The target is a COQ9 C-terminal domain-containing protein from Rhodospirillales.

Target sequence: MSLNDLRAQILAATLPELAFEGVTDKALVRGALDAGLAPEAAERAFPGGVAEMIRFWSQTSDQTMMEGIEALAPKPQRLSDRIAAAVRLRLEADADHREAVRRTASYLALPWNTTLALQCLWATVDAIWYAVGDSATDFSWYTKRATLAAAYGATLLCWLDDESENSEATWAFLERRIGEASDLTTLRSRLSARFTRPGHWRRPRTQF

Starting nanobody, numbered sequentially along the chain: EVQLVESGGGLVQAGGSLRLSCVASGITVRSRQLAWYRQPPGNERDWVATIYLTLTLYADSVKGRFTVSRDNAKNTLYLQMNSLEPEDTATYYCWDKNNNIWGQGTLVTVSS

Modelled complex:
């Protein structure tokens, strides 16, 4: 059994335990036991404890989202629609474990977990930009990532409390957030083009 | 063997509504990428809507008027079509992306 197979097996068994034990190293050990493994397997898979498991979980969900976007046929032509689909697929990757996500969000909100929270958020945002293609290499790289991080974080919180059918309220909220970010990027590009008129190109730059 | 069977087509006046059904056999609809396409008379088959997990996508021409959904218990994909216009007249097909299987189609005619 590969290390990744061991990690995936323990992760899958630990996610239900987070609802009862909270986000703790105890929950991680209990997950290993529930998977039919020795408690030492938890240390072997995740020497950094539950925090390392959360990082692995976030990376796994990022990958599930990337695979889902690649599989779409047809793919949305507008960048904003591709970003919306990626965010939806990213949240849906964890839909069977919504309470575990809620417990993890609370855990990551604690001040001493800020570094882990920002690392996971940044990695997810980076995975989204990579998954949606060409505009991920735009020179407005930091602004786009910060804007998407804010939209993703707000959408996640909306999703956790959403009682609407098929999370429709969440997806409407997401479309508004993406629309606002696109409008600001378009305005900035038009203002820049107006004041720095290079002779051979003046077309608006692509937003999200 | 994978089969998709559409139903619910018919004649409706502009502004009206119809609900199309696509019953699947040989697959489960729960985790599949499924789509609705339509072929207007004398034209090529156009994409209408896709459902994948809870993700729904719509062609611009039908956004806000059409809703794709599924019922996992009945293994059925639906297309709710509201505010129908004569240009929505077409044969509607459901499609399973994973197996590249099409249904037989159901004709929708929208009269003015």
């Amino acid at each position: 059994m590969s290390l990744n197979d061991l990690r995936a097996q323990i992760l899958a068994a630990t996610l239900p335990e987070l609802a009862f034990e909270g986000v703790t190293d105890k929950a991680l050990v209990r997950g290993a036991l529930d998977a039919g493994l020795a408690p030492e397997a938890a240390e072997r898979a995740f020497p950094g404890g539950v925090a390392e498991m959360i990082r692995f979980w976030s990376q796994t969900s990022d990958q599930t989202m990337m695979e889902g976007i690649e599989a779409l046929a047809p793919k949305p032509q507008r960048l904003s629609d591709r970003i919306a689909a990626a965010v939806r697929l990213r949240l849906e990757a964890d839909a069977d474990h919504r309470e575990a996500v809620r417990r993890t969000a609370s855990y990551l909100a604690l001040p001493w977990n800020t570094t882990l929270a920002l690392q996971c958020l940044w990695a997810t945002v980076d995975a989204i930009w990579y998954a949606v293609g060409d505009s991920a290499t735009d020179f407005s790289w930091y602004t786009k990532r910060a804007t998407l991080a804010a939209a993703y974080g707000a959408t996640l919180l909306c999703w956790l409390d959403d009682e609407s059918e098929n999370s429709e309220a969440t997806w409407a909220f997401l479309e508004r957030r993406i629309g606002e970010a696109s409008d600001l990027t378009t305005l900035r590009s038009r203002l820049s083009a107006r004041f720095t008129r290079p002779g051979h190109w003046r077309r608006p730059r692509t937003q999200f | 063997e994978v089969q998709l069977v559409e139903s619910g087509g018919g004649l409706v006046q502009a502004g009206g509504s119809l609900r199309l059904s696509c019953v699947a056999s040989g697959i489960t609809v729960r985790s599949r990428q499924l789509a609705w396409y339509r072929q207007p008379p004398g034209n090529e088959r156009d994409w209408v809507a896709t459902i994948y997990l809870t993700l729904t996508l719509y062609a611009d021409s039908v956004k806000g008027r059409f809703t794709v959904s599924r019922d996992n218990a009945k293994n059925t994909l639906y297309l709710q079509m509201n505010s129908l216009e004569p240009e929505d007249t077409a044969t509607y097909y459901c499609w399973d992306k994973n197996n590249n299987i099409w249904g037989q189609g159901t004709l929708v005619t929208v009269s003015s």

Every structure and every effect on binding described here is predicted by computation, not measured.

The first candidate, L53W+L55Y, is far inferior by the score to the starting design, our initial baseline. Both replacements lie in the binder's CDR2. L53 only grazes the target's L89 and E92, whereas L55 nestles among the target's L72, A85, R88 and L89. With aromatic rings at both positions, no reliable binding pose emerges. Crowding at 55 is a plausible cause, though the paired change cannot establish it.

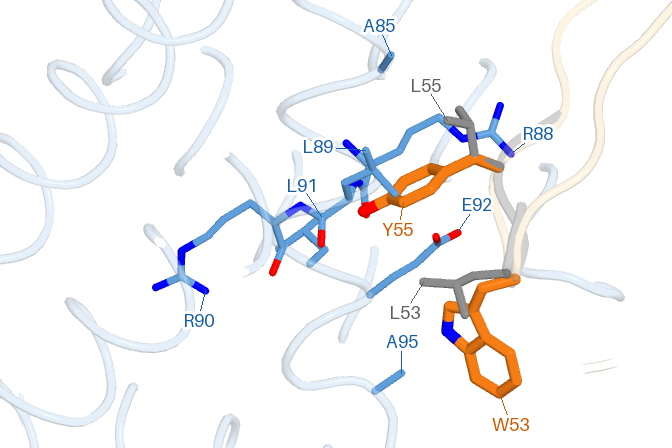
L53W+L55Y overlaid on the baseline's pose near target A85, R88, L89 and E92, with old side chains gray, new ones orange and target residues blue. Dashes in these pictures mark polar contacts in a single prediction; the description keeps to bonds found in a majority of the models.

With T54Y+L55A, predicted binding is much weaker. In the baseline, the binder's T54 hydrogen bonds to the target's E92 and, through its backbone, to R88. The candidate has no dependable placement. Tyrosine may be too bulky at 54, and alanine would leave much of leucine's space at 55 empty; either could be responsible.

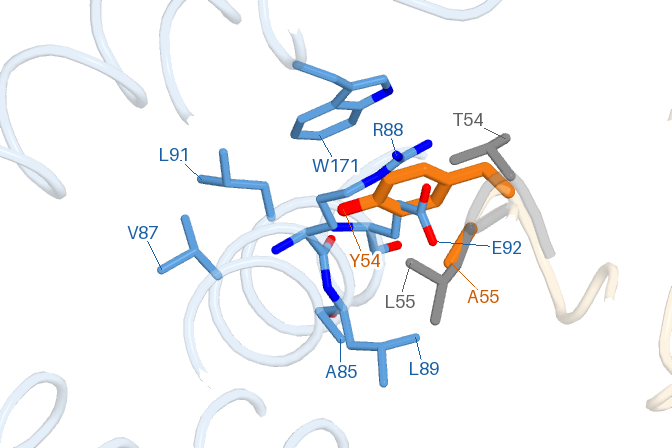
T54Y+L55A overlaid on the baseline's pose beside target A85, R88, L89 and E92.

Y52W+L53R+T54V is superior by the score. The tyrosine at 52 lay against the target's G68 and L89, and tryptophan covers G68 and L72. Glycine has no side chain, so it leaves room for a broad ring against the helix. R53 turns a marginal contact into packing and a salt bridge with the target's E92. V54 gives up threonine's hydrogen bond to E92, but keeps the backbone bond to R88 and rests against both residues. The binder's framework D60 also comes near the like-charged target D81. Arginine may take over as the polar partner of E92, although no single replacement can be credited. All three enter the baseline.

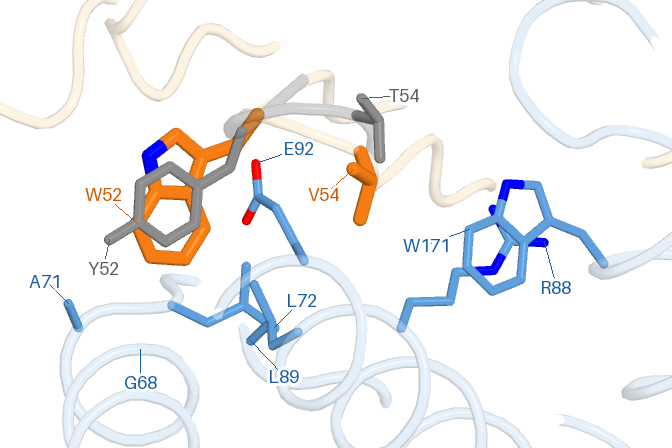
Y52W and T54V with target G68, L72, R88, L89 and E92.

Q33E, in CDR1, makes predicted binding far weaker. The binder's Q33 hydrogen bonds to the backbone of the target's A71 and A73 and leans on L72. Glutamate is almost the same shape, yet the model cannot settle on a complex. The likely reason is that glutamine's amide can donate hydrogen bonds to backbone carbonyls, while a carboxylate cannot and is costly to bury.

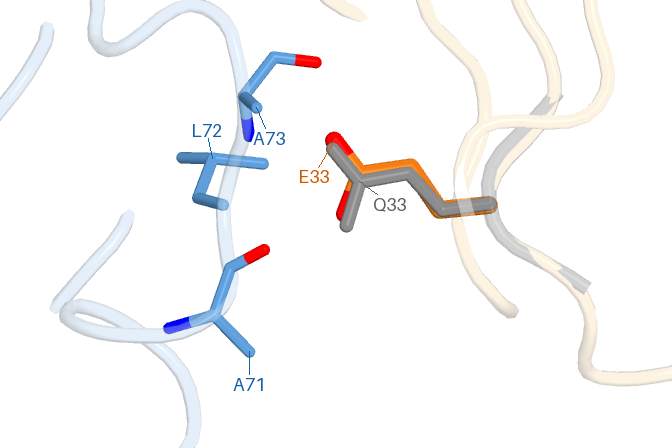
Q33E overlaid on the baseline's pose next to target A71, L72 and A73.

Next comes W52S+T56R, which is greatly inferior by the score and yields no trustworthy pose. Serine removes the ring that covered the target's G68 and L72. The binder's T56 only brushed the target's R88, and arginine there could bring two positive charges together. Lost packing and repulsion are both reasonable explanations.

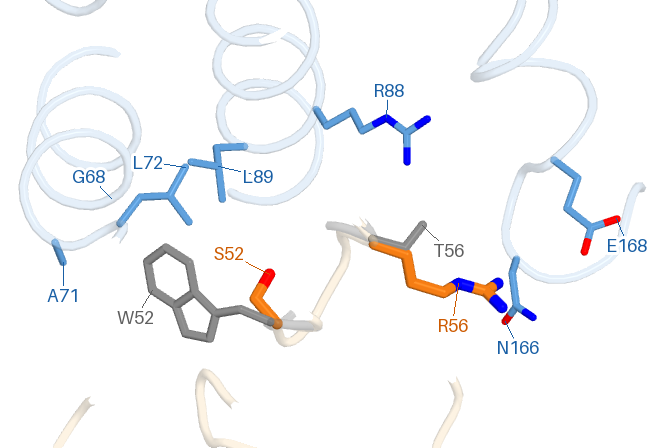
W52S+T56R overlaid on the baseline's pose, with target G68, L72 and R88.

For V54N+K97L, predicted binding falls sharply, and the placement becomes uncertain. Asparagine puts a polar amide where valine packed against the target's R88 and E92. In CDR3, the binder's K97 touched the target's A73 and hydrogen bonded to the backbone of A71, a bond that a leucine side chain cannot make. The two effects cannot be separated here.

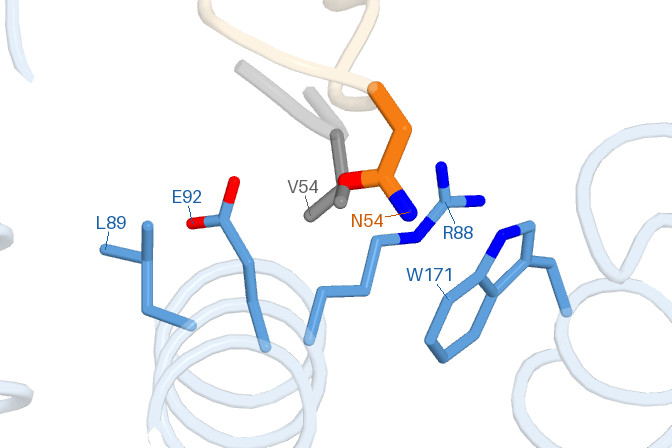
V54N overlaid on the baseline's pose among target R88, L89, E92 and W171.

T56E+W95E gives stronger predicted binding. Like the threonine before it, E56 hardly reaches the target's R88. In CDR3, W95 rested on the target's A73, while E95 has no persistent partner. The hydrogen bond from the binder's K97 moves from the backbone of A71 to that of A73. A negative charge near R88 may help, but no salt bridge appears, and the contacts do not clearly explain the gain. Both replacements are carried forward.

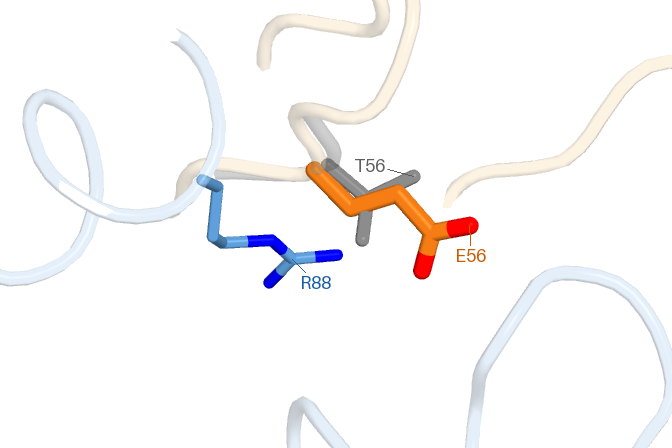
T56E beside target R88.

By the score, V54I+L55R+E56T is far inferior. In the baseline, V54 contacts the target's R88, E92 and also W171, and L55 occupies its largely nonpolar pocket. The candidate docks differently: I54 has no lasting contact, R55 meets the target's M66 and Y130 and forms a salt bridge with D126, and the backbone of T56 bonds to the target's Q63. A charged side chain probably suits the original pocket poorly. Notice that new contacts elsewhere need not make a better design.

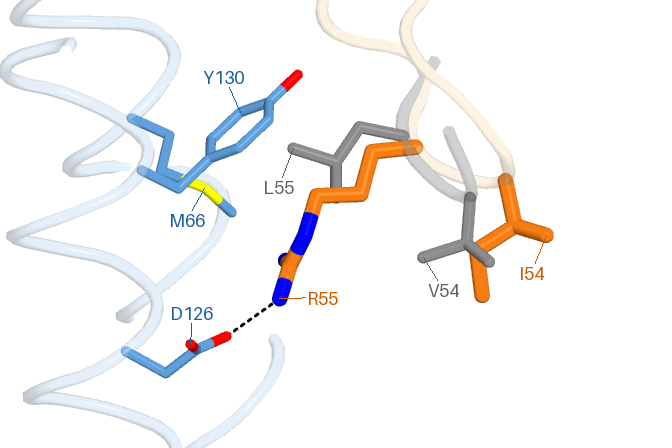
V54I and L55R, with the earlier binder laid onto the new pose near target M66, D126 and Y130.

L55I alone leaves predicted binding much weaker. Isoleucine keeps contact with the target's A85 and L89 but loses L72 and R88, and the binder's K97 loses its bond to the A73 backbone. The two side chains are isomers, but isoleucine branches closer to the main chain. This suggests that the pocket selects for shape as well as hydrophobicity, with leucine spanning the gap between the target's loop and helix.

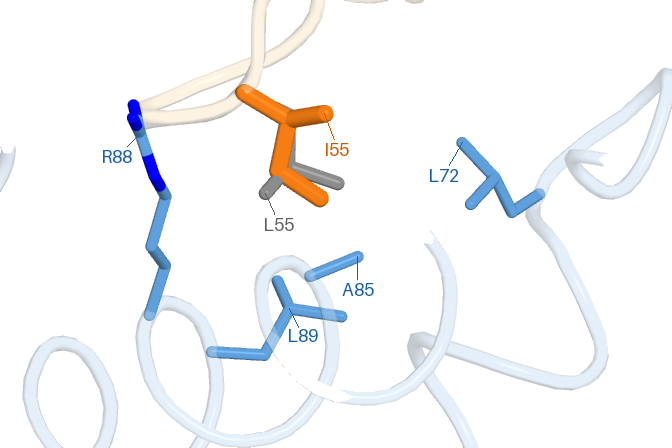
L55I among target L72, A85, R88 and L89.

S31T leaves the score essentially unchanged. Neither serine nor threonine at this CDR1 position makes a consistent contact with the target, so the extra methyl group presumably has little to act on. The baseline keeps S31.

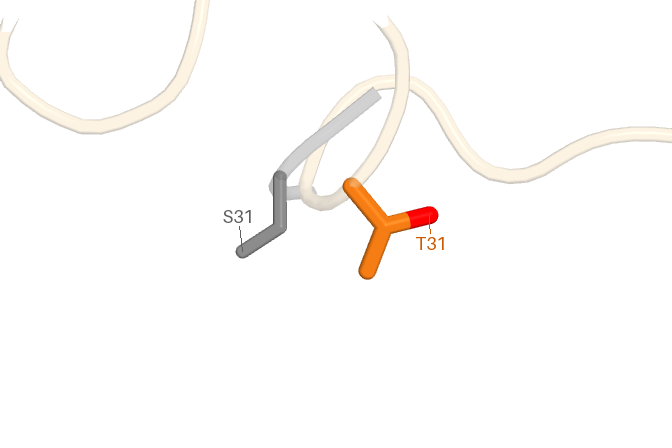
S31T, with no target residue near enough to be drawn.

T50F+V54T+L57M proves far inferior by the score, with no credible docking. In CDR2, T50 just skims the target's L72 and P74, and L57 packs against L72 and P76. Phenylalanine adds considerable bulk beside that loop, and methionine exchanges a branched side chain for a flexible one. Threonine at 54 was accommodated in the starting design, which casts more suspicion on the other two replacements without settling the matter.

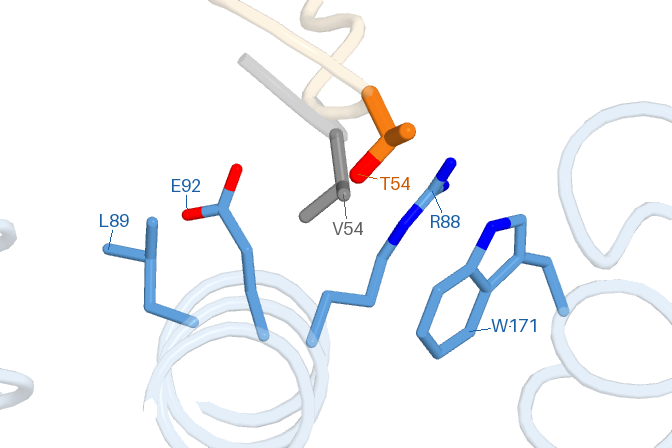
V54T overlaid on the baseline's pose near target R88, L89, E92 and W171.

Predicted binding is much weaker for R53V+E56W+K97L, whose pose is unreliable. Valine cannot form the salt bridge that R53 made with the target's E92, tryptophan replaces the acid near the target's R88, and leucine cannot supply the bond from K97 to the A73 backbone. Three charged side chains become hydrophobic together, so the loss cannot be assigned to one.

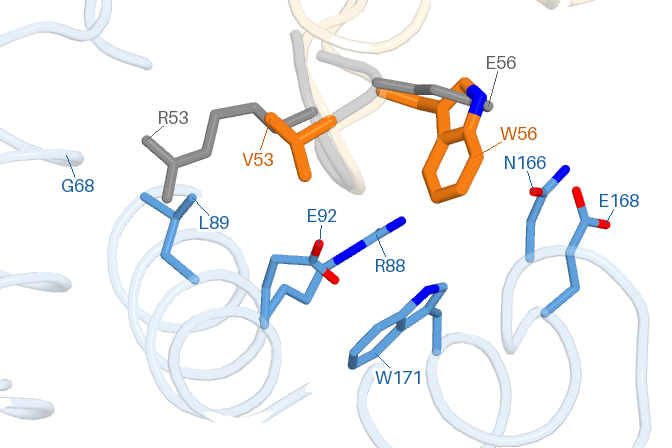
R53V and E56W with target R88, L89, E92 and E168.

The candidate Q33A+L57Y is also markedly inferior by the score. Alanine lacks the amide that bonded to the backbone of the target's A71 and A73, and tyrosine may be too large for leucine's place against L72 and P76. No convincing complex results. This agrees with the sensitivity to Q33E, but says little about tyrosine on its own.

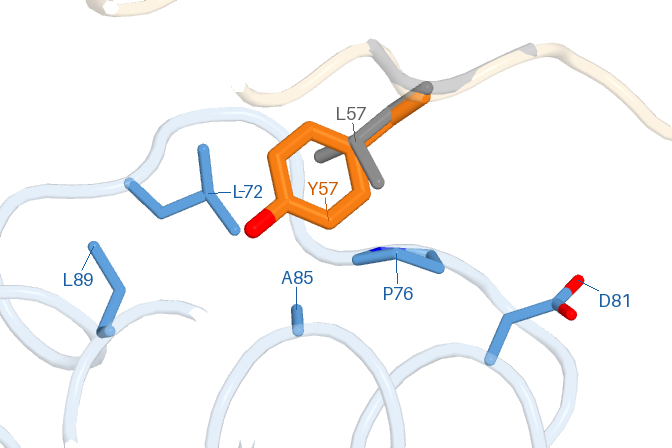
L57Y overlaid on the baseline's pose near target L72, P76 and D81.

R53N+K97L weakens predicted binding greatly and leaves the binder's position in doubt. Asparagine is polar but short and neutral, so it cannot reproduce the salt bridge to the target's E92. Leucine again removes the amino group that bonded to the A73 backbone. Either loss could matter.

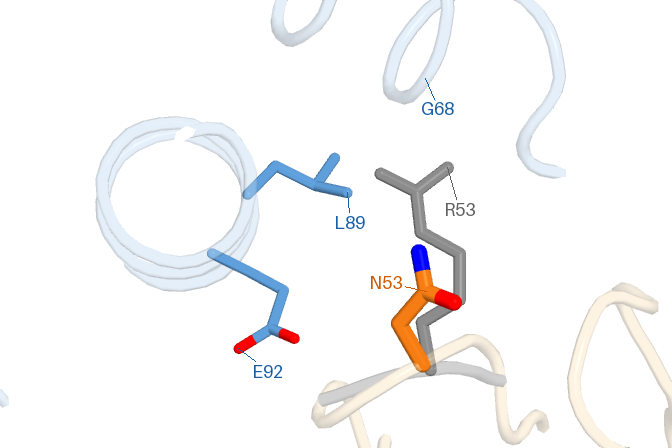
R53N near target G68, L89 and E92.

V54W+L57F+K97R comes out far inferior by the score, without a well-defined pose. Large rings replace valine against the target's R88, E92 and W171, and leucine against L72 and P76. Arginine preserves the charge of K97 beside the target's A73 but changes its geometry. All three side chains grow, so crowding is a natural, if unproven, explanation.

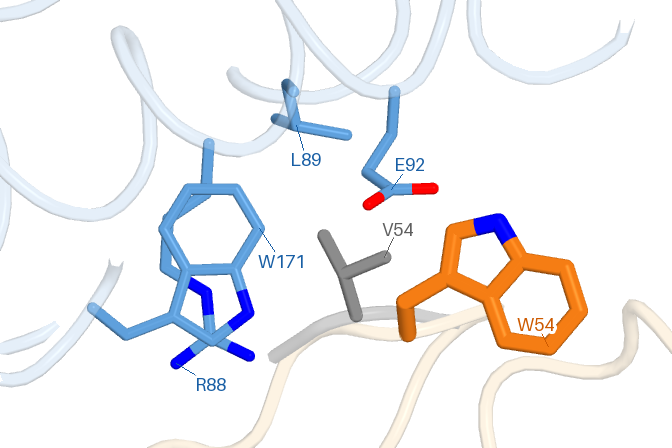
V54W among target R88, L89, E92 and W171.

With R32N, in CDR1, predicted binding is stronger. Neither the old nor the new side chain holds a steady contact with the target, and the binder's K97 actually loses its hydrogen bond to the A73 backbone while still packing there. The contacts do not explain the gain; an effect on loop conformation or overall charge is possible. N32 joins the baseline.

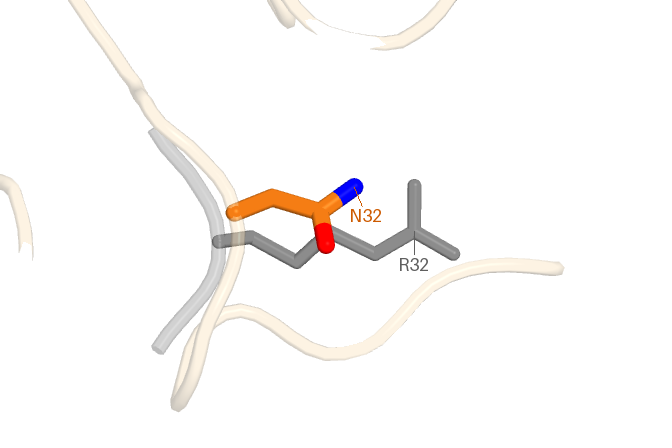
R32N, with no target residue within drawing range.

V54I, now on its own, is inferior by the score. Isoleucine retains the backbone hydrogen bond to the target's R88 and the packing against R88 and E92, but loses valine's contact with W171. Even one more carbon appears to disturb the fit, so valine stays.

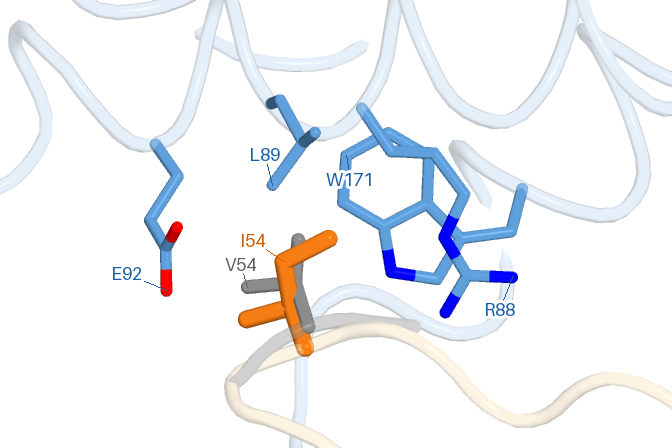
V54I with target R88, L89, E92 and W171.

R53Y+L57I+K97L makes predicted binding far weaker, and no pose can be trusted. Tyrosine gives up the salt bridge to the target's E92, isoleucine alters the branching against L72 and P76, and leucine replaces the lysine lying on A73. Since this baseline already lacks the K97 hydrogen bond, that bond cannot explain the loss. K97L accompanies a large drop wherever it appears, but it never appears alone.

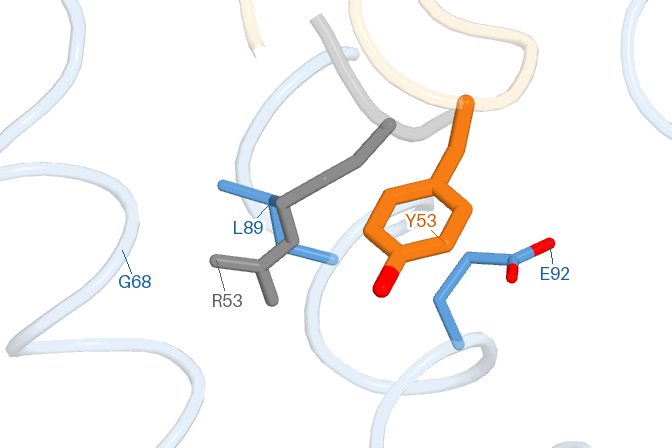
R53Y near target G68, L89 and E92.

The best design overall carries R32N+Y52W+L53R+T54V+T56E+W95E. It is far superior to the starting nanobody by the score, and its interface is predicted with confidence.

Its sequence: EVQLVESGGGLVQAGGSLRLSCVASGITVRSNQLAWYRQPPGNERDWVATIWRVLELYADSVKGRFTVSRDNAKNTLYLQMNSLEPEDTATYYCEDKNNNIWGQGTLVTVSS

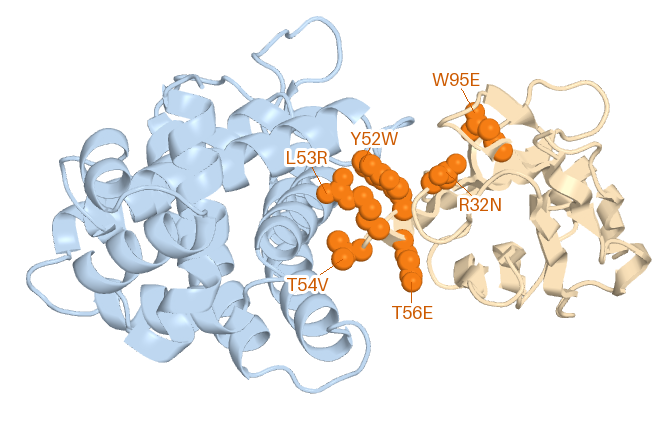
The whole final complex, with the target pale blue, the binder pale orange and side chains that differ from the start as orange spheres.

The predictions favor a binder whose CDR2 fits closely between the target's L72 loop and the helix bearing A85, R88, L89 and E92. Single replacements give the firmest guidance: leucine at binder position 55 to span that gap, a compact valine at 54 reaching the target's W171, and glutamine at 33 to hydrogen bond with the backbone of the target's A71 and A73. Away from the contacts, asparagine is favored over arginine at 32, while serine and threonine serve equally at 31.

With less certainty, because the replacements came in groups, the predictions favor tryptophan at 52 over the target's G68 and L72, arginine at 53 paired with E92, leucine at 57 against L72 and P76, lysine at 97 beside A73, and glutamates at 56 and 95. In the framework, W47 rests on the target's P74, D60 touches R78, and K63 forms a salt bridge with D81; these positions remain untested.

The changes to avoid, according to the predictions, are an acid at 33, extra bulk at 54 and any of the tested departures from leucine at 55, even to its isomer. Shrinking 52, enlarging 57 and removing the positive charge at 53 or 97 also look risky, though each is seen only alongside other replacements.